User: How does this minibinder sit on its target, a FeoA family protein from Aeriscardovia aeriphila?

Target: MFYDVTMKQIQLSDCRRGMRARIQACNLNEEQAIRIGEMGLRPGDTVEILLSSHLFGQVIAHGSERLAIDRKTARSIVVNVLSPTLKTL

Starting binder: NELEEKLEELREKLEEISEKREKFRHYYEEFTREVLEKFARNARKSAEIRSMARQYILLLEEFAKKEEPSDEEIEDAFDLIRQMGEEIAEIAKQ

Predicted starting complex, target first:
């Protein structure tokens, strides 16, 4: 039982490189929601942060795909942090 | 092609910044040129690296167009390039 891995909720924009996170809720404007939906991101999906910039956004791994999420969109996506780093495990 | 052209534009931008701003020269000379050159070479050979390159360029598209980026934006751009170099190295080991 690893519900402890969901004890922290943050914006995707605040995630650091190497974190794994689960998408919780998206407070997106209409354009952002269309973009995210076209990328196949949904609540409950697990992603890994590959590249991180607070000012520019994130590049995440979602399955076999890599997705750039601009800063504005990343600030509107709430995630639960599942693992601070996968590299130690 | 278009990806290679955008990568070169970004490289030229960062080179100009490093020449005008002494405190950023170290980042460009130590790793940035090498990372971007490896990126371009490996993007020709690897669809995975090409996909990463496309996503990276999308993140920095607005930065590449700025004439007067802030120090924070410049620092983040160089750090993102450092991160990209590490990701390319991981992909190349596969």
């Amino acid at each position: 039982m690893f519900y402890d891995v969901t004890m922290k909720q943050i914006q995707l924009s605040d995630c650091r490189r190497g974190m794994r996170a689960r998408i919780q809720a998206c407070n997106l404007n209409e354009e952002q929601a269309i973009r995210i939906g076209e990328m196949g991101l949904r609540p409950g999906d697990t992603v890994e942060i590959l590249l991180s910039s607070h000012l520019f956004g994130q590049v995440i791994a979602h399955g076999s795909e890599r997705l750039a999420i601009d800063r504005k969109t990343a600030r509107s996506i709430v995630v639960n942090v599942l693992s601070p780093t996968l590299k130690t495990l | 092609n278009e990806l290679e052209e955008k990568l070169e534009e970004l490289r030229e931008k960062l080179e100009e910044i490093s020449e005008k701003r002494e405190k950023f020269r170290h980042y460009y000379e130590e790793f940035t040129r090498e990372v971007l050159e490896k990126f371009a070479r490996n993007a020709r050979k690897s669809a995975e690296i090409r996909s990463m390159a496309r996503q990276y360029i999308l993140l920095l598209e607005e930065f590449a167009k700025k004439e007067e980026p802030s120090d924070e934006e410049i620092e983040d751009a160089f750090d993102l390039i450092r991160q990209m170099g590490e990701e390319i190295a991981e992909i190349a080991k596969q």

Expert: Binder helix 4 lies against the target's strands around V59, R66 and A68, while helix 5 meets target R17 and the stretch from L51 to F56. Both helices touch the target's loop residue F56. All structures and binding outcomes here come from prediction, not measurement.

User: What happens with L60S and I91F?

Expert: Predicted binding is much weaker, and the candidate has no reliable placement. Binder L60 rests against target F56, whereas I91 only grazes target R66. A small, polar serine probably covers the aromatic ring poorly, though the added bulk at 91 could also matter.

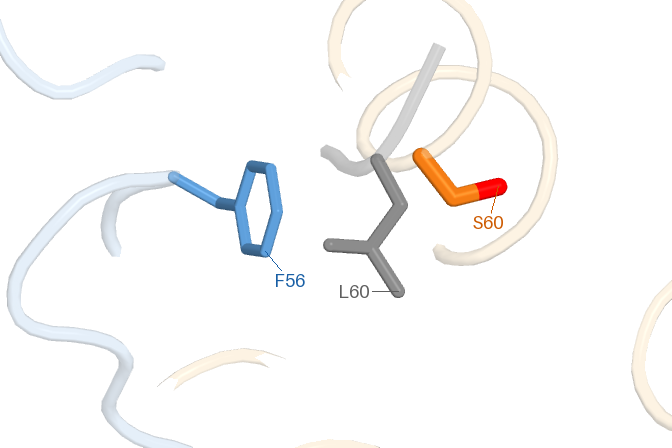
L60S beside target F56, with the old side chain gray, the new one orange and target residues blue. Dashes in these pictures mark polar contacts in a single prediction; the text goes by what most predictions agree on, which may be fewer bonds.

User: And Q55V, F63W and E86D?

Expert: They are expected to reduce affinity sharply, leaving the binding mode uncertain. Valine cannot make Q55's hydrogen bond to the target's A68 backbone, tryptophan may crowd target F56, and the shorter aspartate may miss target R17. Their effects cannot be separated.

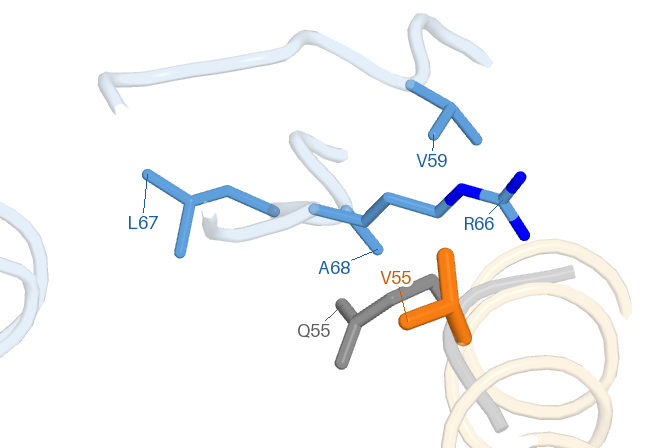
Q55V with target V59, R66, L67 and A68.

User: What about Q55A with L58I?

Expert: This candidate scores above the starting design and becomes the baseline. Alanine gives up the hydrogen bond and the contact with target L67 but still touches target V59, R66 and A68, and isoleucine stays against A68. Binder S51 gains a hydrogen bond to the target's R66 backbone, so helix 4 may sit more snugly.

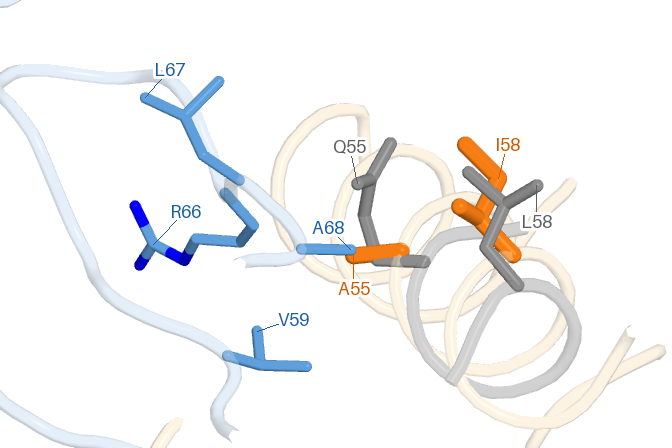
Q55A and L58I with target V59, R66, L67 and A68.

User: How do L80Y and M84V fare?

Expert: They are expected to hurt badly. Both helix 5 positions still touch target L51, and tyrosine also reaches target S52, but binder S51 loses its hydrogen bond and binder M52 leaves target R66. The larger ring may disturb how the neighboring helix sits.

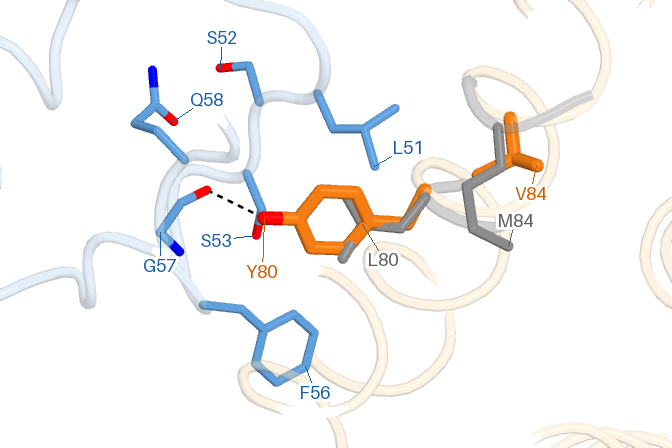
L80Y and M84V with target L51, S52, S53 and F56.

User: I58V and L60F?

Expert: Predicted binding is weaker. Valine still meets target A68, but phenylalanine at 60 has no lasting contact with the target, and binder E73 also loses target F56. Leucine's shape may matter here as well as its hydrophobicity.

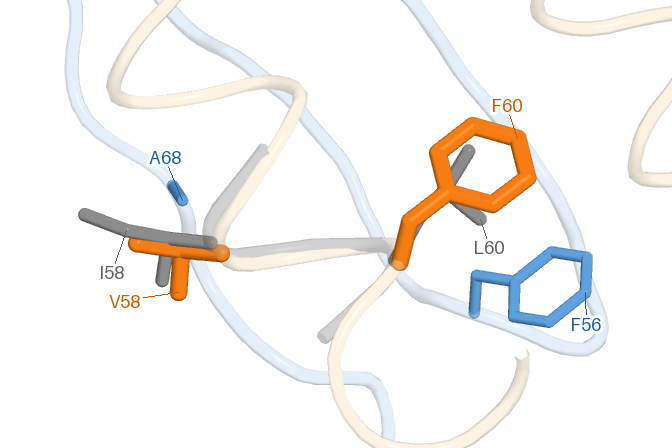
I58V and L60F with target F56 and A68.

User: What do L59R, E73T and L80F do?

Expert: The candidate scores far below the baseline, with no dependable pose. All three original residues touch target F56. Placing a charge at 59, where leucine also lies against target G57 and Q58, is a plausible cause, but it is not isolated.

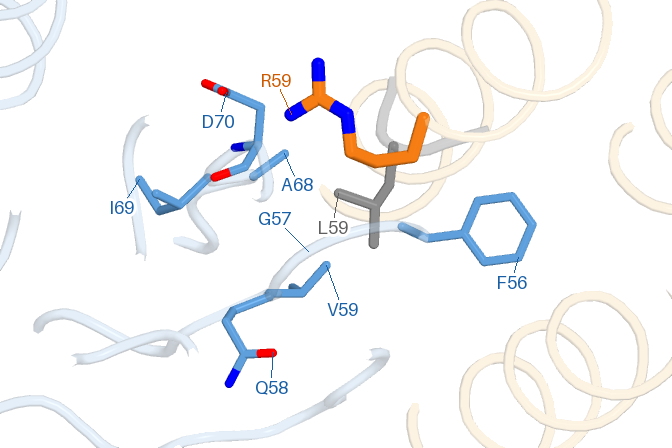
L59R with target F56, G57, Q58, V59 and A68.

User: Suppose we take A55V and E87R.

Expert: Expect a large drop in predicted affinity and an unresolved pose. Valine branches close to the backbone, which may fit poorly where alanine meets target V59 and A68. Arginine at 87 replaces a salt bridge to target R17 with likely repulsion.

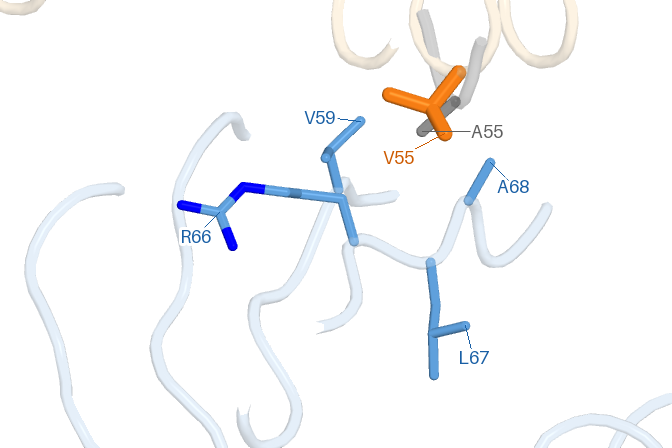
A55V with target V59, R66, L67 and A68.

User: How about M52L and L59F?

Expert: Predicted binding is far weaker. Leucine at 52 loses methionine's contact with target R66 and only brushes target L51. Phenylalanine at 59 keeps the old contacts and adds target V59, A68 and I69, so touching more of the target need not mean fitting better.

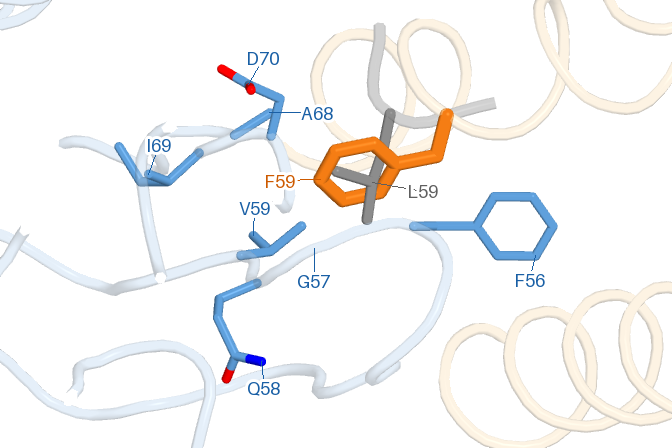
L59F with target F56, G57, Q58, V59, A68 and I69.

User: And L59D with E87D?

Expert: The pair is expected to hurt greatly, and no convincing complex emerges. Aspartate at 59 would bury a charge where leucine covers target F56 and G57. At 87, it keeps the charge but has less reach toward target R17.

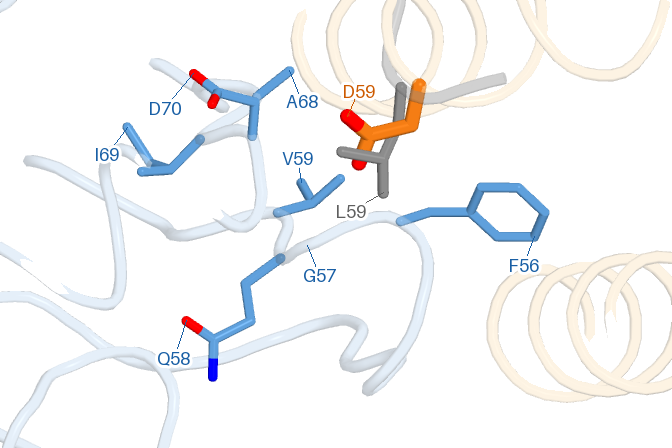
L59D, laid onto the earlier design's pose, with target F56, G57, Q58 and V59.

User: What if E87D comes with A55L?

Expert: Predicted binding is about unchanged, so the baseline stays. The binder shifts: L55 touches target R66, L67 and A68, and D87 trades target R17 for R66, which loses its salt bridge to binder E48. Since E87D is tolerated here, L59D looks the likelier problem in the previous candidate.

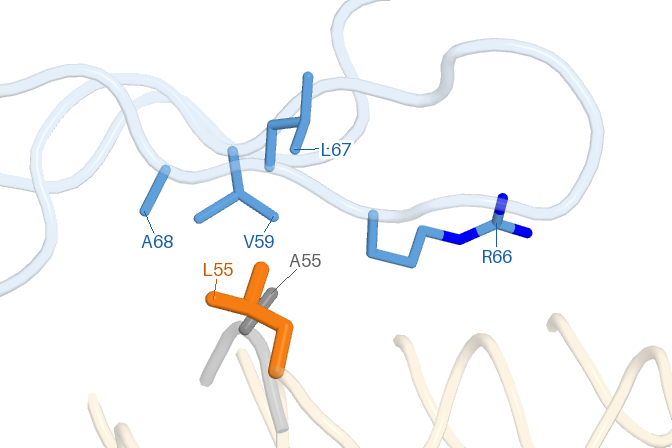
A55L with target V59, R66, L67 and A68.

User: What comes of E73D and E87V?

Expert: This one scores well below the baseline. The shorter D73 only skims target L55 and F56, while valine at 87 cannot form the salt bridge to target R17 and scarcely meets target L50. New contacts from binder M52 apparently do not compensate.

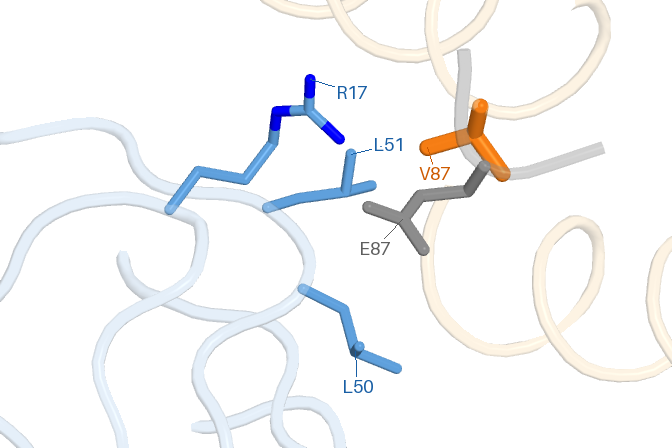
E87V with target R17, L50 and L51.

User: A77P, Q83A and E87R?

Expert: They are expected to reduce affinity severely, with no trustworthy pose. Proline may distort helix 5 near target F56, alanine removes Q83's hydrogen bond to the target's S52 backbone, and arginine again reverses the charge facing target R17. Any could contribute.

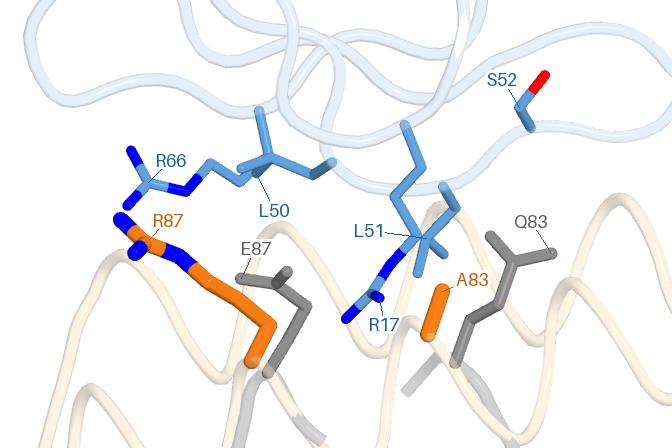
Q83A and E87R, laid onto the earlier design's pose, with target R17, L50, L51 and S52.

User: How do S51K and M84A compare?

Expert: They are expected to enhance affinity and form the new baseline. Serine's hydrogen bond to the target's R66 backbone goes, but the longer lysine bonds to the backbone of target S64, forms a salt bridge with target E65 and still lies against R66. Alanine at 84 largely withdraws from target L51, which binder Y56 now touches. Either substitution could be responsible.

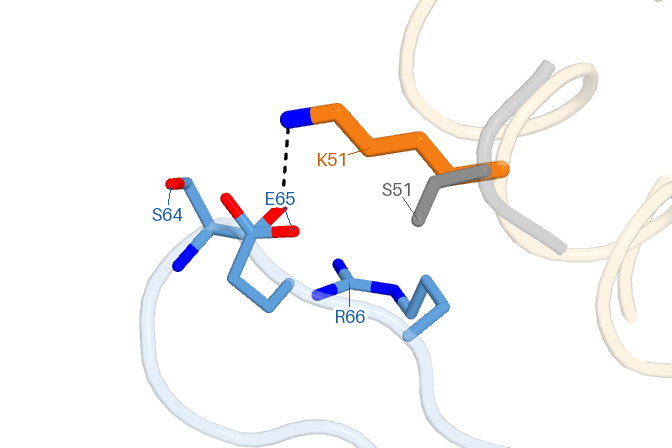
S51K with target S64, E65 and R66.

User: What about R11L and K20N?

Expert: The candidate scores below the baseline. Both sit in binder helix 1, with no stable target contact before or after. Some interface contacts rearrange, including binder Y56 leaving target L51, but no direct contact explains the result.

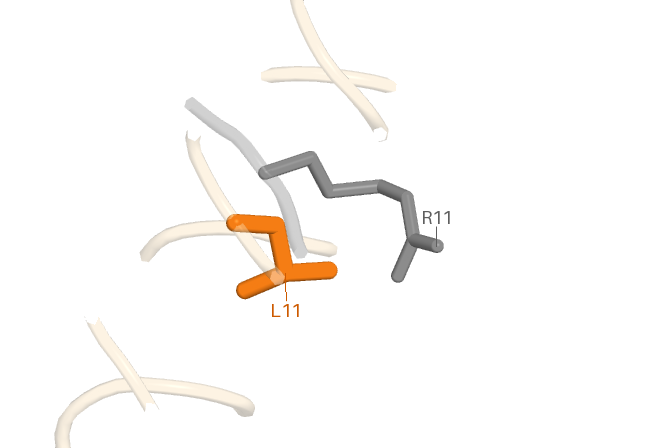
R11L, with the old binder laid onto the new pose and no target residue close enough to draw.

User: And S18A, M52V and A64V?

Expert: Predicted binding is stronger, and all three are carried forward. Valine at 52 rests against target R66, where methionine only brushes it and target L50, L51 and V59. Binder positions 18 and 64 stay clear of the target and might help through the fold, so M52V cannot take sole credit.

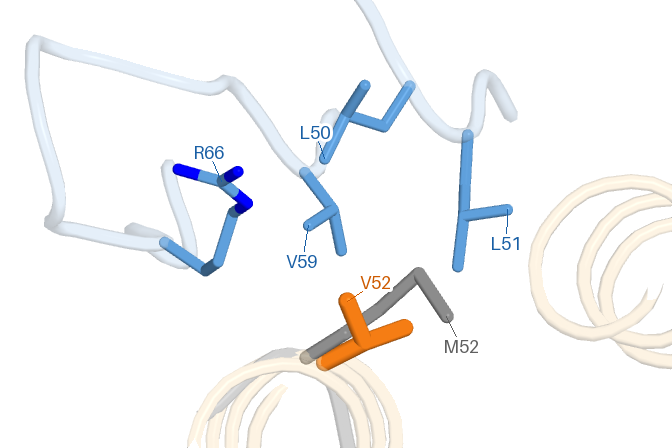
M52V with target L50, L51, V59 and R66.

User: What do E48D, L59Q and D76Y do?

Expert: They are expected to hurt substantially, and the pose moves. D48 loses the salt bridge to target R66, and Y76 loses aspartate's hydrogen bonds to target S53 and the H54 and L55 backbone. Q59 hydrogen bonds to the target's F56 and Q58 backbone but gives up contact with G57 and A68, probably a poor trade.

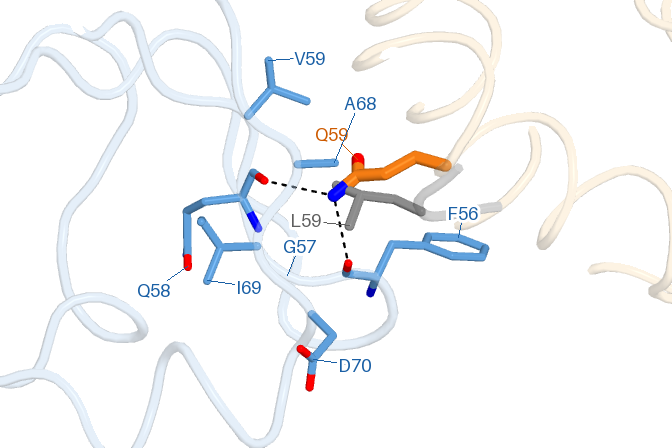
L59Q with target F56, G57, Q58, V59 and A68.

User: Which design comes out best overall?

Expert: The one carrying S18A, S51K, M52V, Q55A, L58I, A64V and M84A. It scores far above the start, with a confidently predicted interface.

Final binder: NELEEKLEELREKLEEIAEKREKFRHYYEEFTREVLEKFARNARKSAEIRKVARAYIILLEEFVKKEEPSDEEIEDAFDLIRQAGEEIAEIAKQ

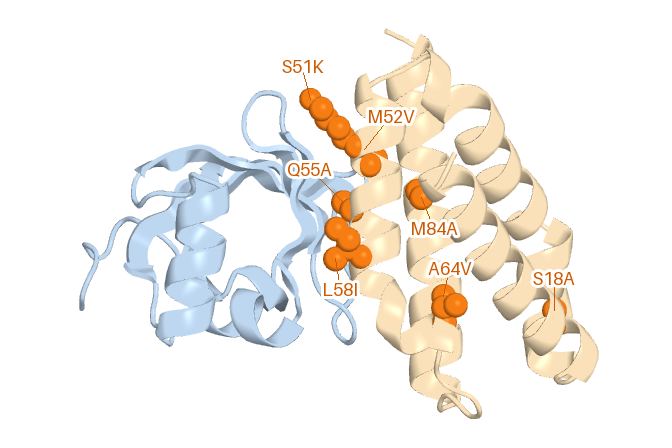
The final complex, with the target pale blue, the binder pale orange and side chains that differ from the start as orange spheres.

User: So what does this target want from a binder?

Expert: The predictions favor a hydrophobic center, with binder L59, L60 and F63 around target F56, compact A55 and I58 against target A68, and Y56, L80 and A84 at target L51. Binder V52 and the long K51 lie along target R66, with K51 reaching the target's S64 backbone.

Around that center, they favor acids facing the arginines: binder E48 for target R66, and E86 and E87 for target R17. Binder D76 and Q83 supply hydrogen bonds to the target from S52 to L55.

They disfavor replacing L59 or L60, valine at binder position 55, aromatics at 80 and losing the acid at 87. Because every candidate combines substitutions, each single-position preference remains an inference.